Design review of a nanobody against a Vibrio MerR family regulator

A leucine at the end of a helix marks this site on the target, a MerR family transcriptional regulator from Vibrio. The binder is a 115-residue nanobody. Nothing here was measured in a laboratory: both the structures and the effects of mutations are computed.

Target sequence, possibly a single domain: MFQIGELAKRCGVSTDTLRFYEKNALISPAGRSDSGYRLYDEENQKQVSFILKAKELGLSLEEIKELLDDSAAR

Starting nanobody: QVQLVESGGGLVQAGGSLRLSCAASGFTERIKGDAWYRQAPGKEREWVAAISSDGSITKYADSVKGRFTISRDNAKNTVYLQMNSLKPEDTAVYYCYVLTLDDYWGQGTQVTVSA

In silico complex, binder last:
């Protein structure tokens, strides 16, 4: 697991972008350090990459949130 | 093993129509949606249309709105691109893209629109 700075580096986005996604419930931390820092994992990295791809396809954040929350698949 | 099989490309006169198909198989991940991209000679690949896995959300690039329709048949695990009123500038290799948490691309199918 890694902190928000490493997640931002891996995804090619700013930490402000990640905080915005978290505020809008598009991602959530995978855990917390003993010191209370938010920790993220590779699933979070995949979720951010998905958000970026879906935005490229013209989807709104609300539509992206719906797709991330939908566990039903074809 | 994951497979995306595109079909329906070809040569057509300007003003004509084609329907592209993309049949998907072998996916173990949840598919969230599908898209079509295209790449004309000497140009960057560009997005054309997208559809969510349940069909409730569709999006189009401005250059194709009103002429192209994306649809899907979930029983066949197949996505379609109906292309009407084709123009020479629609000439490109068209790629199917499956939107999951990972990237999956088709091999491409050539569409050529003659004046």
């Amino acid at each position: 697991m890694f902190q928000i700075g490493e997640l931002a580096k891996r995804c090619g986005v700013s930490t402000d972008t990640l905080r915005f996604y978290e505020k809008n419930a598009l991602i959530s931390p995978a855990g917390r350090s003993d010191s209370g820092y938010r920790l993220y994992d590779e699933e979070n990295q995949k979720q951010v990459s998905f958000i970026l791809k879906a935005k490229e396809l013209g989807l709104s954040l609300e539509e992206i949130k719906e797709l991330l929350d939908d566990s039903a698949a074809r | 093993q994951v497979q995306l099989v595109e079909s329906g490309g070809g040569l057509v006169q300007a003003g004509g129509s084609l329907r592209l198909s993309c049949a998907a198989s072998g996916f173990t991940e949840r598919i969230k949606g599908d898209a079509w991209y295209r790449q004309a000679p000497g140009k960057e690949r560009e997005w054309v249309a997208a559809i969510s896995s349940d069909g409730s959300i569709t999006k189009y690039a401005d250059s194709v709105k009103g002429r192209f329709t994306i649809s899907r048949d979930n029983a066949k695990n197949t996505v379609y691109l109906q292309m009407n009123s084709l123009k020479p500038e629609d000439t490109a290799v068209y790629y199917c893209y499956v939107l999951t948490l990972d990237d999956y691309w088709g091999q491409g199918t050539q569409v050529t629109v003659s004046a």

Numbering is sequential along each chain and follows no antibody scheme. The leucine is target L57, initially surrounded by binder A35, Y37, W47, A50 and L99. Target F50, L59 and L67 offer more hydrophobic surface, while target K46, K53, E63 and R74 form salt bridges with the nanobody. All mutations are in the binder, and each variant is compared with its parent, the best design up to that point.

1. The first variant carries S53K/L99F, and predicted binding is essentially unchanged. In CDR2, the serine grazes target A72, while the lysine finds no lasting partner. In CDR3, phenylalanine meets target F50 and L57 just as leucine does. The starting design remains the parent.

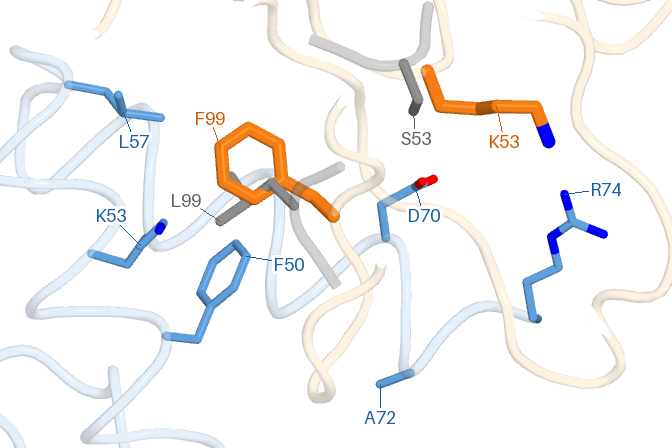
S53K/L99F near target F50, L57 and A72, with old side chains in gray, new ones in orange and target residues in blue. Only one of the repeated predictions is pictured each time, with dashes for its possible hydrogen bonds; some don't hold up in repeat predictions, and the text doesn't count them.

2. For D103A, predicted affinity improves on the parent. This CDR3 position trades a salt bridge with target K53 for simple contact with it, and binder D102 loses its bridge to target K46. In return, binder Y97 reaches target L57, binder L99 reaches target K53, and binder R30 pairs with target D70. Exposed salt bridges often contribute little, so better nonpolar contact may outweigh their loss. D103A is carried forward.

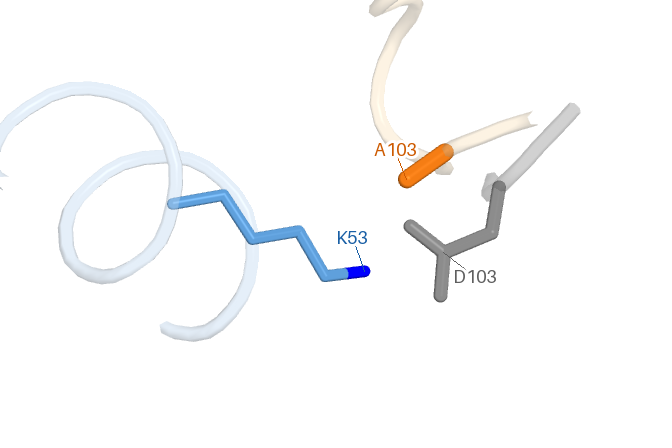
D103A beside target K53.

3. K59E/A103I versus the parent: much weaker predicted binding. The variant cannot be placed reliably on the target. In the parent, K59 in CDR2 pairs with target E63, and binder A103 touches target K53. Glutamate could repel E63 and isoleucine could crowd K53, but their effects cannot be separated. Neither is kept.

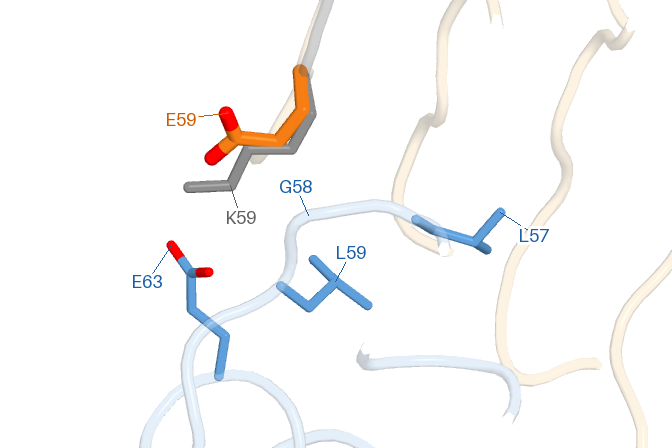
K59E, overlaid on the parent's pose, near target L57, G58, L59 and E63.

4. G33I is predicted to be highly beneficial relative to the parent. The CDR1 glycine has no stable contact, whereas isoleucine reaches target F50, A54, L57, L59 and L67. It probably fills a vacant hydrophobic hollow, which would easily repay the lost salt bridge between binder R30 and target D70. G33I joins D103A in the parent.

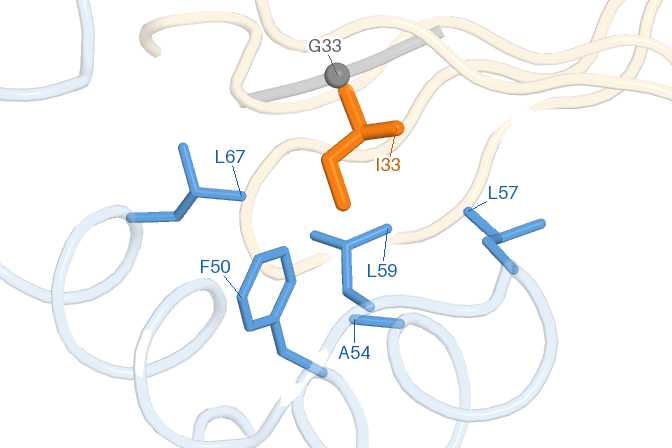
G33I among target F50, A54, L57, L59 and L67.

5. R30S amounts to a neutral change in modelled binding. The CDR1 arginine hydrogen-bonds to the backbone of target A73 and R74, while serine only rests against A73. Those bonds to the end of the target chain appear to be worth little. The parent is retained.

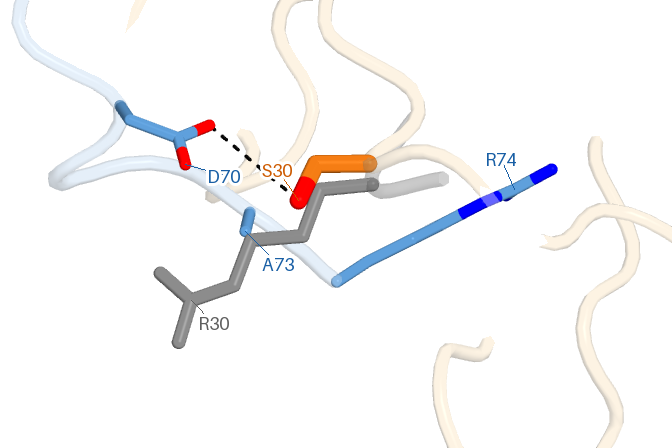
R30S near target D70, A73 and R74.

6. After L99F alone, the binder is predicted to hold the target far more loosely than the parent does. The ring keeps leucine's contacts with target F50 and K53 and adds L57. However, binder I33 loses target A54 and L59, and binder A35 loses target L57. The ring seems to unseat I33, which could explain why it is tolerated in variant 1, where position 33 is glycine. Leucine stays.

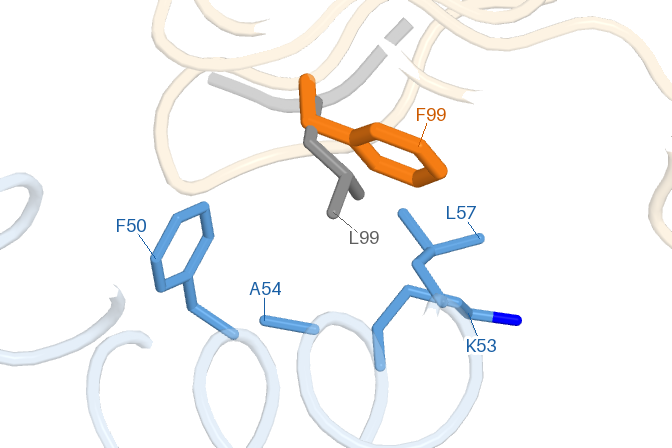
L99F beside target F50, K53, A54 and L57.

7. The binder receives I33H/L101I, and the predicted result is a steep decline. No dependable bound structure emerges. Polar histidine probably suits the hollow around binder I33 poorly, though altering L101 in CDR3 could also disturb its contacts with target K46 and F50. Both mutations are dropped.

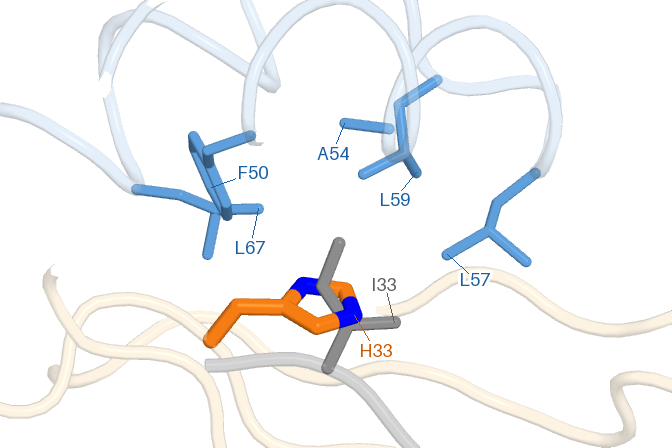
I33H with target F50, A54, L57, L59 and L67.

8. For A35M, computed affinity declines from the parent. This CDR1 position still touches target L57 and now reaches target K53, but binder I33 loses target A54 and L59, and framework Y37 loses target L57. As in variant 6, added bulk seems to win new contacts at the expense of the fit around I33. Alanine stays.

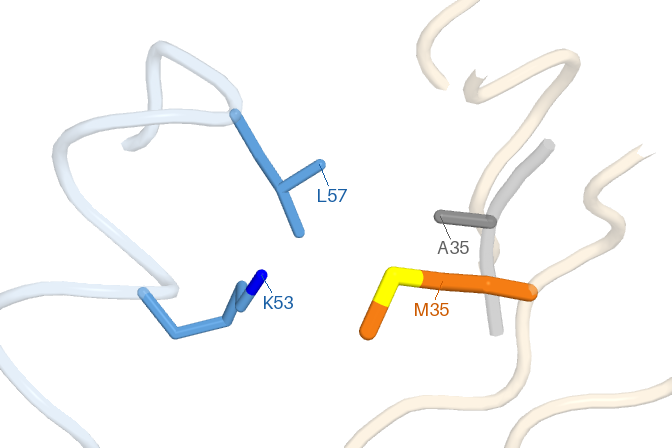
A35M beside target K53 and L57.

9. R30L/K59Q versus the parent: weaker predicted binding. Leucine touches target R74 but lacks the arginine's hydrogen bonds to the target backbone. Glutamine keeps target G58 while losing target L59 and the salt bridge to E63. Since R30S is tolerated, K59Q is the likelier cause, although it is not tested alone. The parent stands.

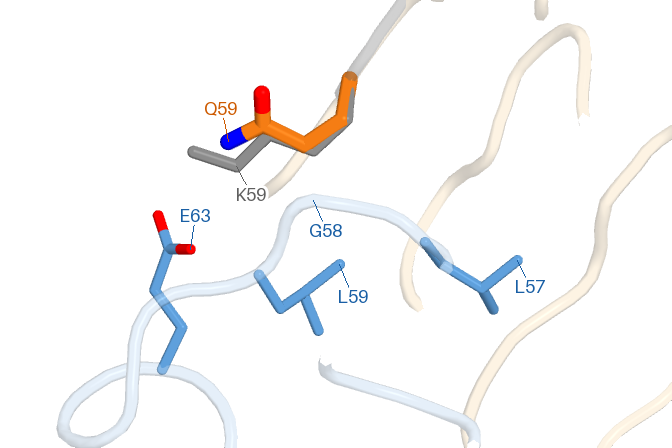
K59Q near target L57, G58, L59 and E63.

10. D34T/D54G is expected to benefit binding relative to the parent. Position 34 in CDR1 has no persistent target contact before or after, and position 54 in CDR2 gains only a glancing one with target A73 and R74. These contacts do not explain the gain. Less negative charge or a changed loop shape might contribute, but neither mutation can take the credit alone. Both are carried forward.

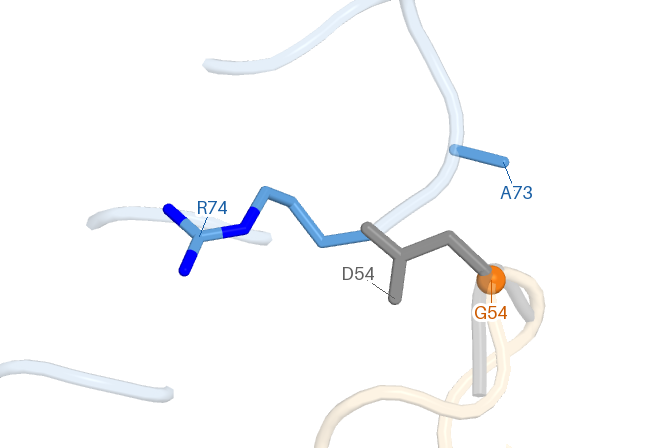
D54G near target A73 and R74.

11. A35I/Y97W amounts to a large predicted setback. Binder I35 still meets target L57, but the CDR3 tryptophan gives up tyrosine's contact with L57 and only skims target K53. Binder I33 loses target F50, A54 and L57, suggesting that one or both larger residues lever it out of place. Neither is kept.

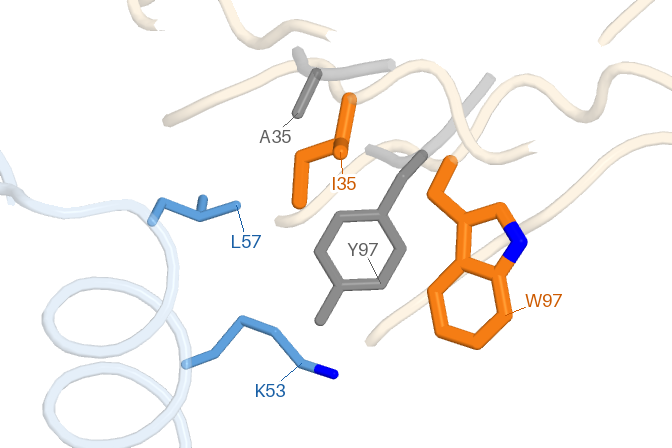
A35I/Y97W beside target K53 and L57.

12. After R30L alone, the modelled binder holds on about as tightly as the parent. Here the arginine hydrogen-bonds to the backbone of target S71 and touches A72, whereas leucine merely brushes target D70. This tolerance points further toward K59Q as the problem in variant 9, though the parent has since changed. Arginine stays.

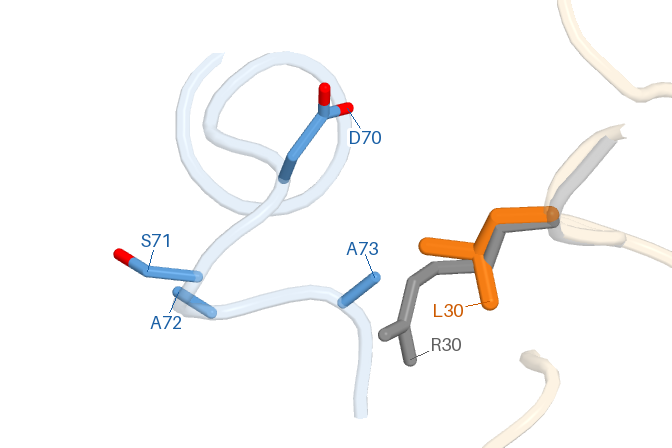
R30L near target D70, S71, A72 and A73.

13. The binder receives G54L/L101H, and predicted binding falls sharply. Binder L54 finds no regular partner. Histidine keeps target K46 but loses target F50, and the salt bridge from binder D102 to K46, present again in this parent, breaks. Losing nonpolar cover on F50 is a plausible cause, but so is losing glycine's flexibility in CDR2. Both mutations are dropped.

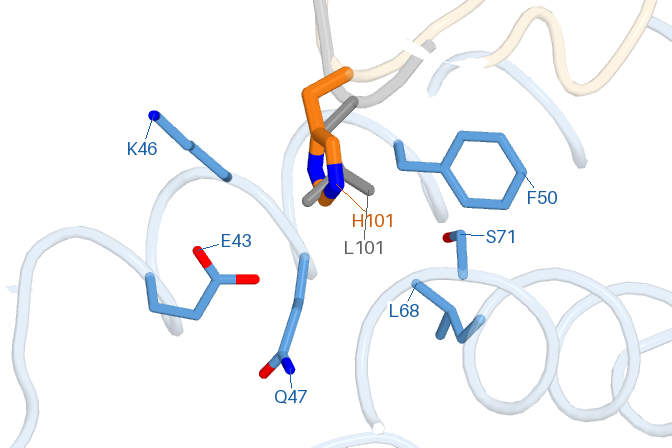
L101H with target E43, K46, Q47 and F50.

14. For K32R, predicted affinity shows no real departure from the parent. Both CDR1 side chains lie against target F50 and hydrogen-bond to the backbone of target L67. Arginine adds a salt bridge with target D70, perhaps too exposed or mobile to help. The parent keeps its lysine.

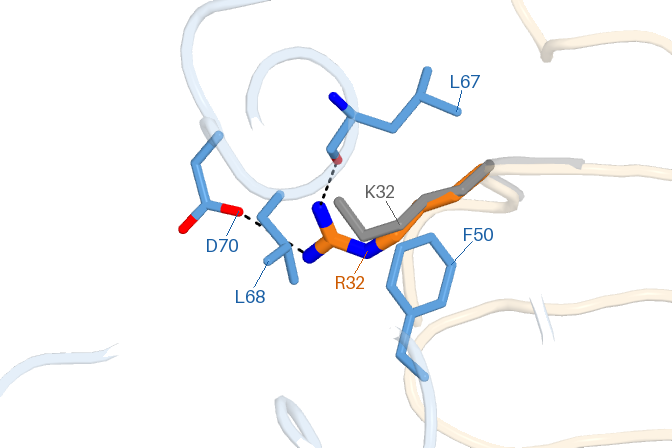
K32R beside target F50, L67, L68 and D70.

15. L99Q versus the parent: far weaker computed binding. Glutamine still touches target F50 and K53, but binder Y97, L101 and A103 lose target L57, F50 and K53, respectively. A polar amide on this largely nonpolar surface appears to loosen much of CDR3, and new polar contacts elsewhere do not compensate. Leucine stays.

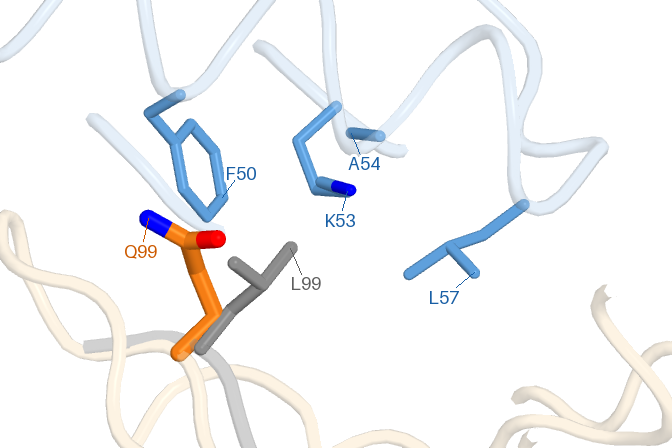
L99Q beside target F50, K53, A54 and L57.

16. S52E/K59I is predicted to be highly detrimental relative to the parent. In CDR2, glutamate replaces serine's hydrogen bond to the backbone of target R74 with a contact to target L67, putting a charge near hydrophobic surface. Isoleucine keeps target G58 and L59 but cannot pair with target E63. Either mutation could be responsible, and neither is kept.

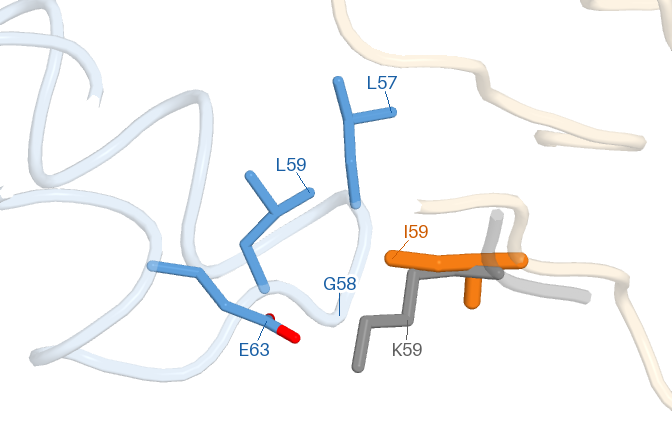
K59I near target L57, G58, L59 and E63.

17. G54N/L99Y amounts to a setback in predicted binding. Asparagine makes no lasting target contact. Tyrosine keeps target F50 and K53 and adds L57, while binder Y97 loses target L57 and binder A103 loses target K53. A ring at 99 again seems to displace its neighbors, although G54N may contribute. The parent is retained.

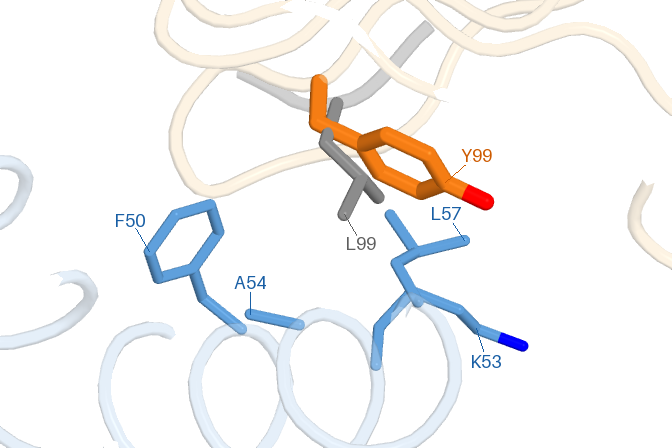
L99Y beside target F50, K53, A54 and L57.

The best design overall is variant 10, which carries G33I/D34T/D54G/D103A. It is predicted to bind far better than the starting nanobody, and its interface is modelled with confidence.

Final sequence: QVQLVESGGGLVQAGGSLRLSCAASGFTERIKITAWYRQAPGKEREWVAAISSGGSITKYADSVKGRFTISRDNAKNTVYLQMNSLKPEDTAVYYCYVLTLDAYWGQGTQVTVSA

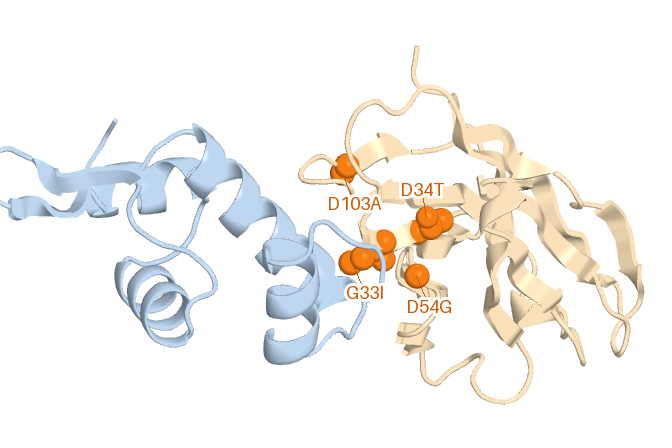
The whole final complex, with the target in pale blue, the binder in pale orange and side chains that differ from the start as orange spheres.

Above all, the predictions favor a binder that fills the hydrophobic patch formed by target F50, A54, L57, L59 and L67. Isoleucine at binder position 33 does this and gives the only large single-step gain. Around it, binder A35, Y37, W47, A50 and Y97 enclose target L57, while binder L99 and L101 cover target F50. With I33 in place, the preferred residues are a small alanine at 35 and an aliphatic leucine at 99.

At the rim, the predictions favor alanine over aspartate at binder 103, and T34 with G54 as a pair. They also support keeping binder K59 opposite target E63: every variant that replaces it fares worse, though each carries a second mutation. Polar contacts from binder 30 and 32 to target residues 70 to 74 come and go with little predicted effect. The changes to avoid are extra bulk that disturbs I33 or CDR3, even when it makes new contacts of its own, and polar side chains on the hydrophobic patch.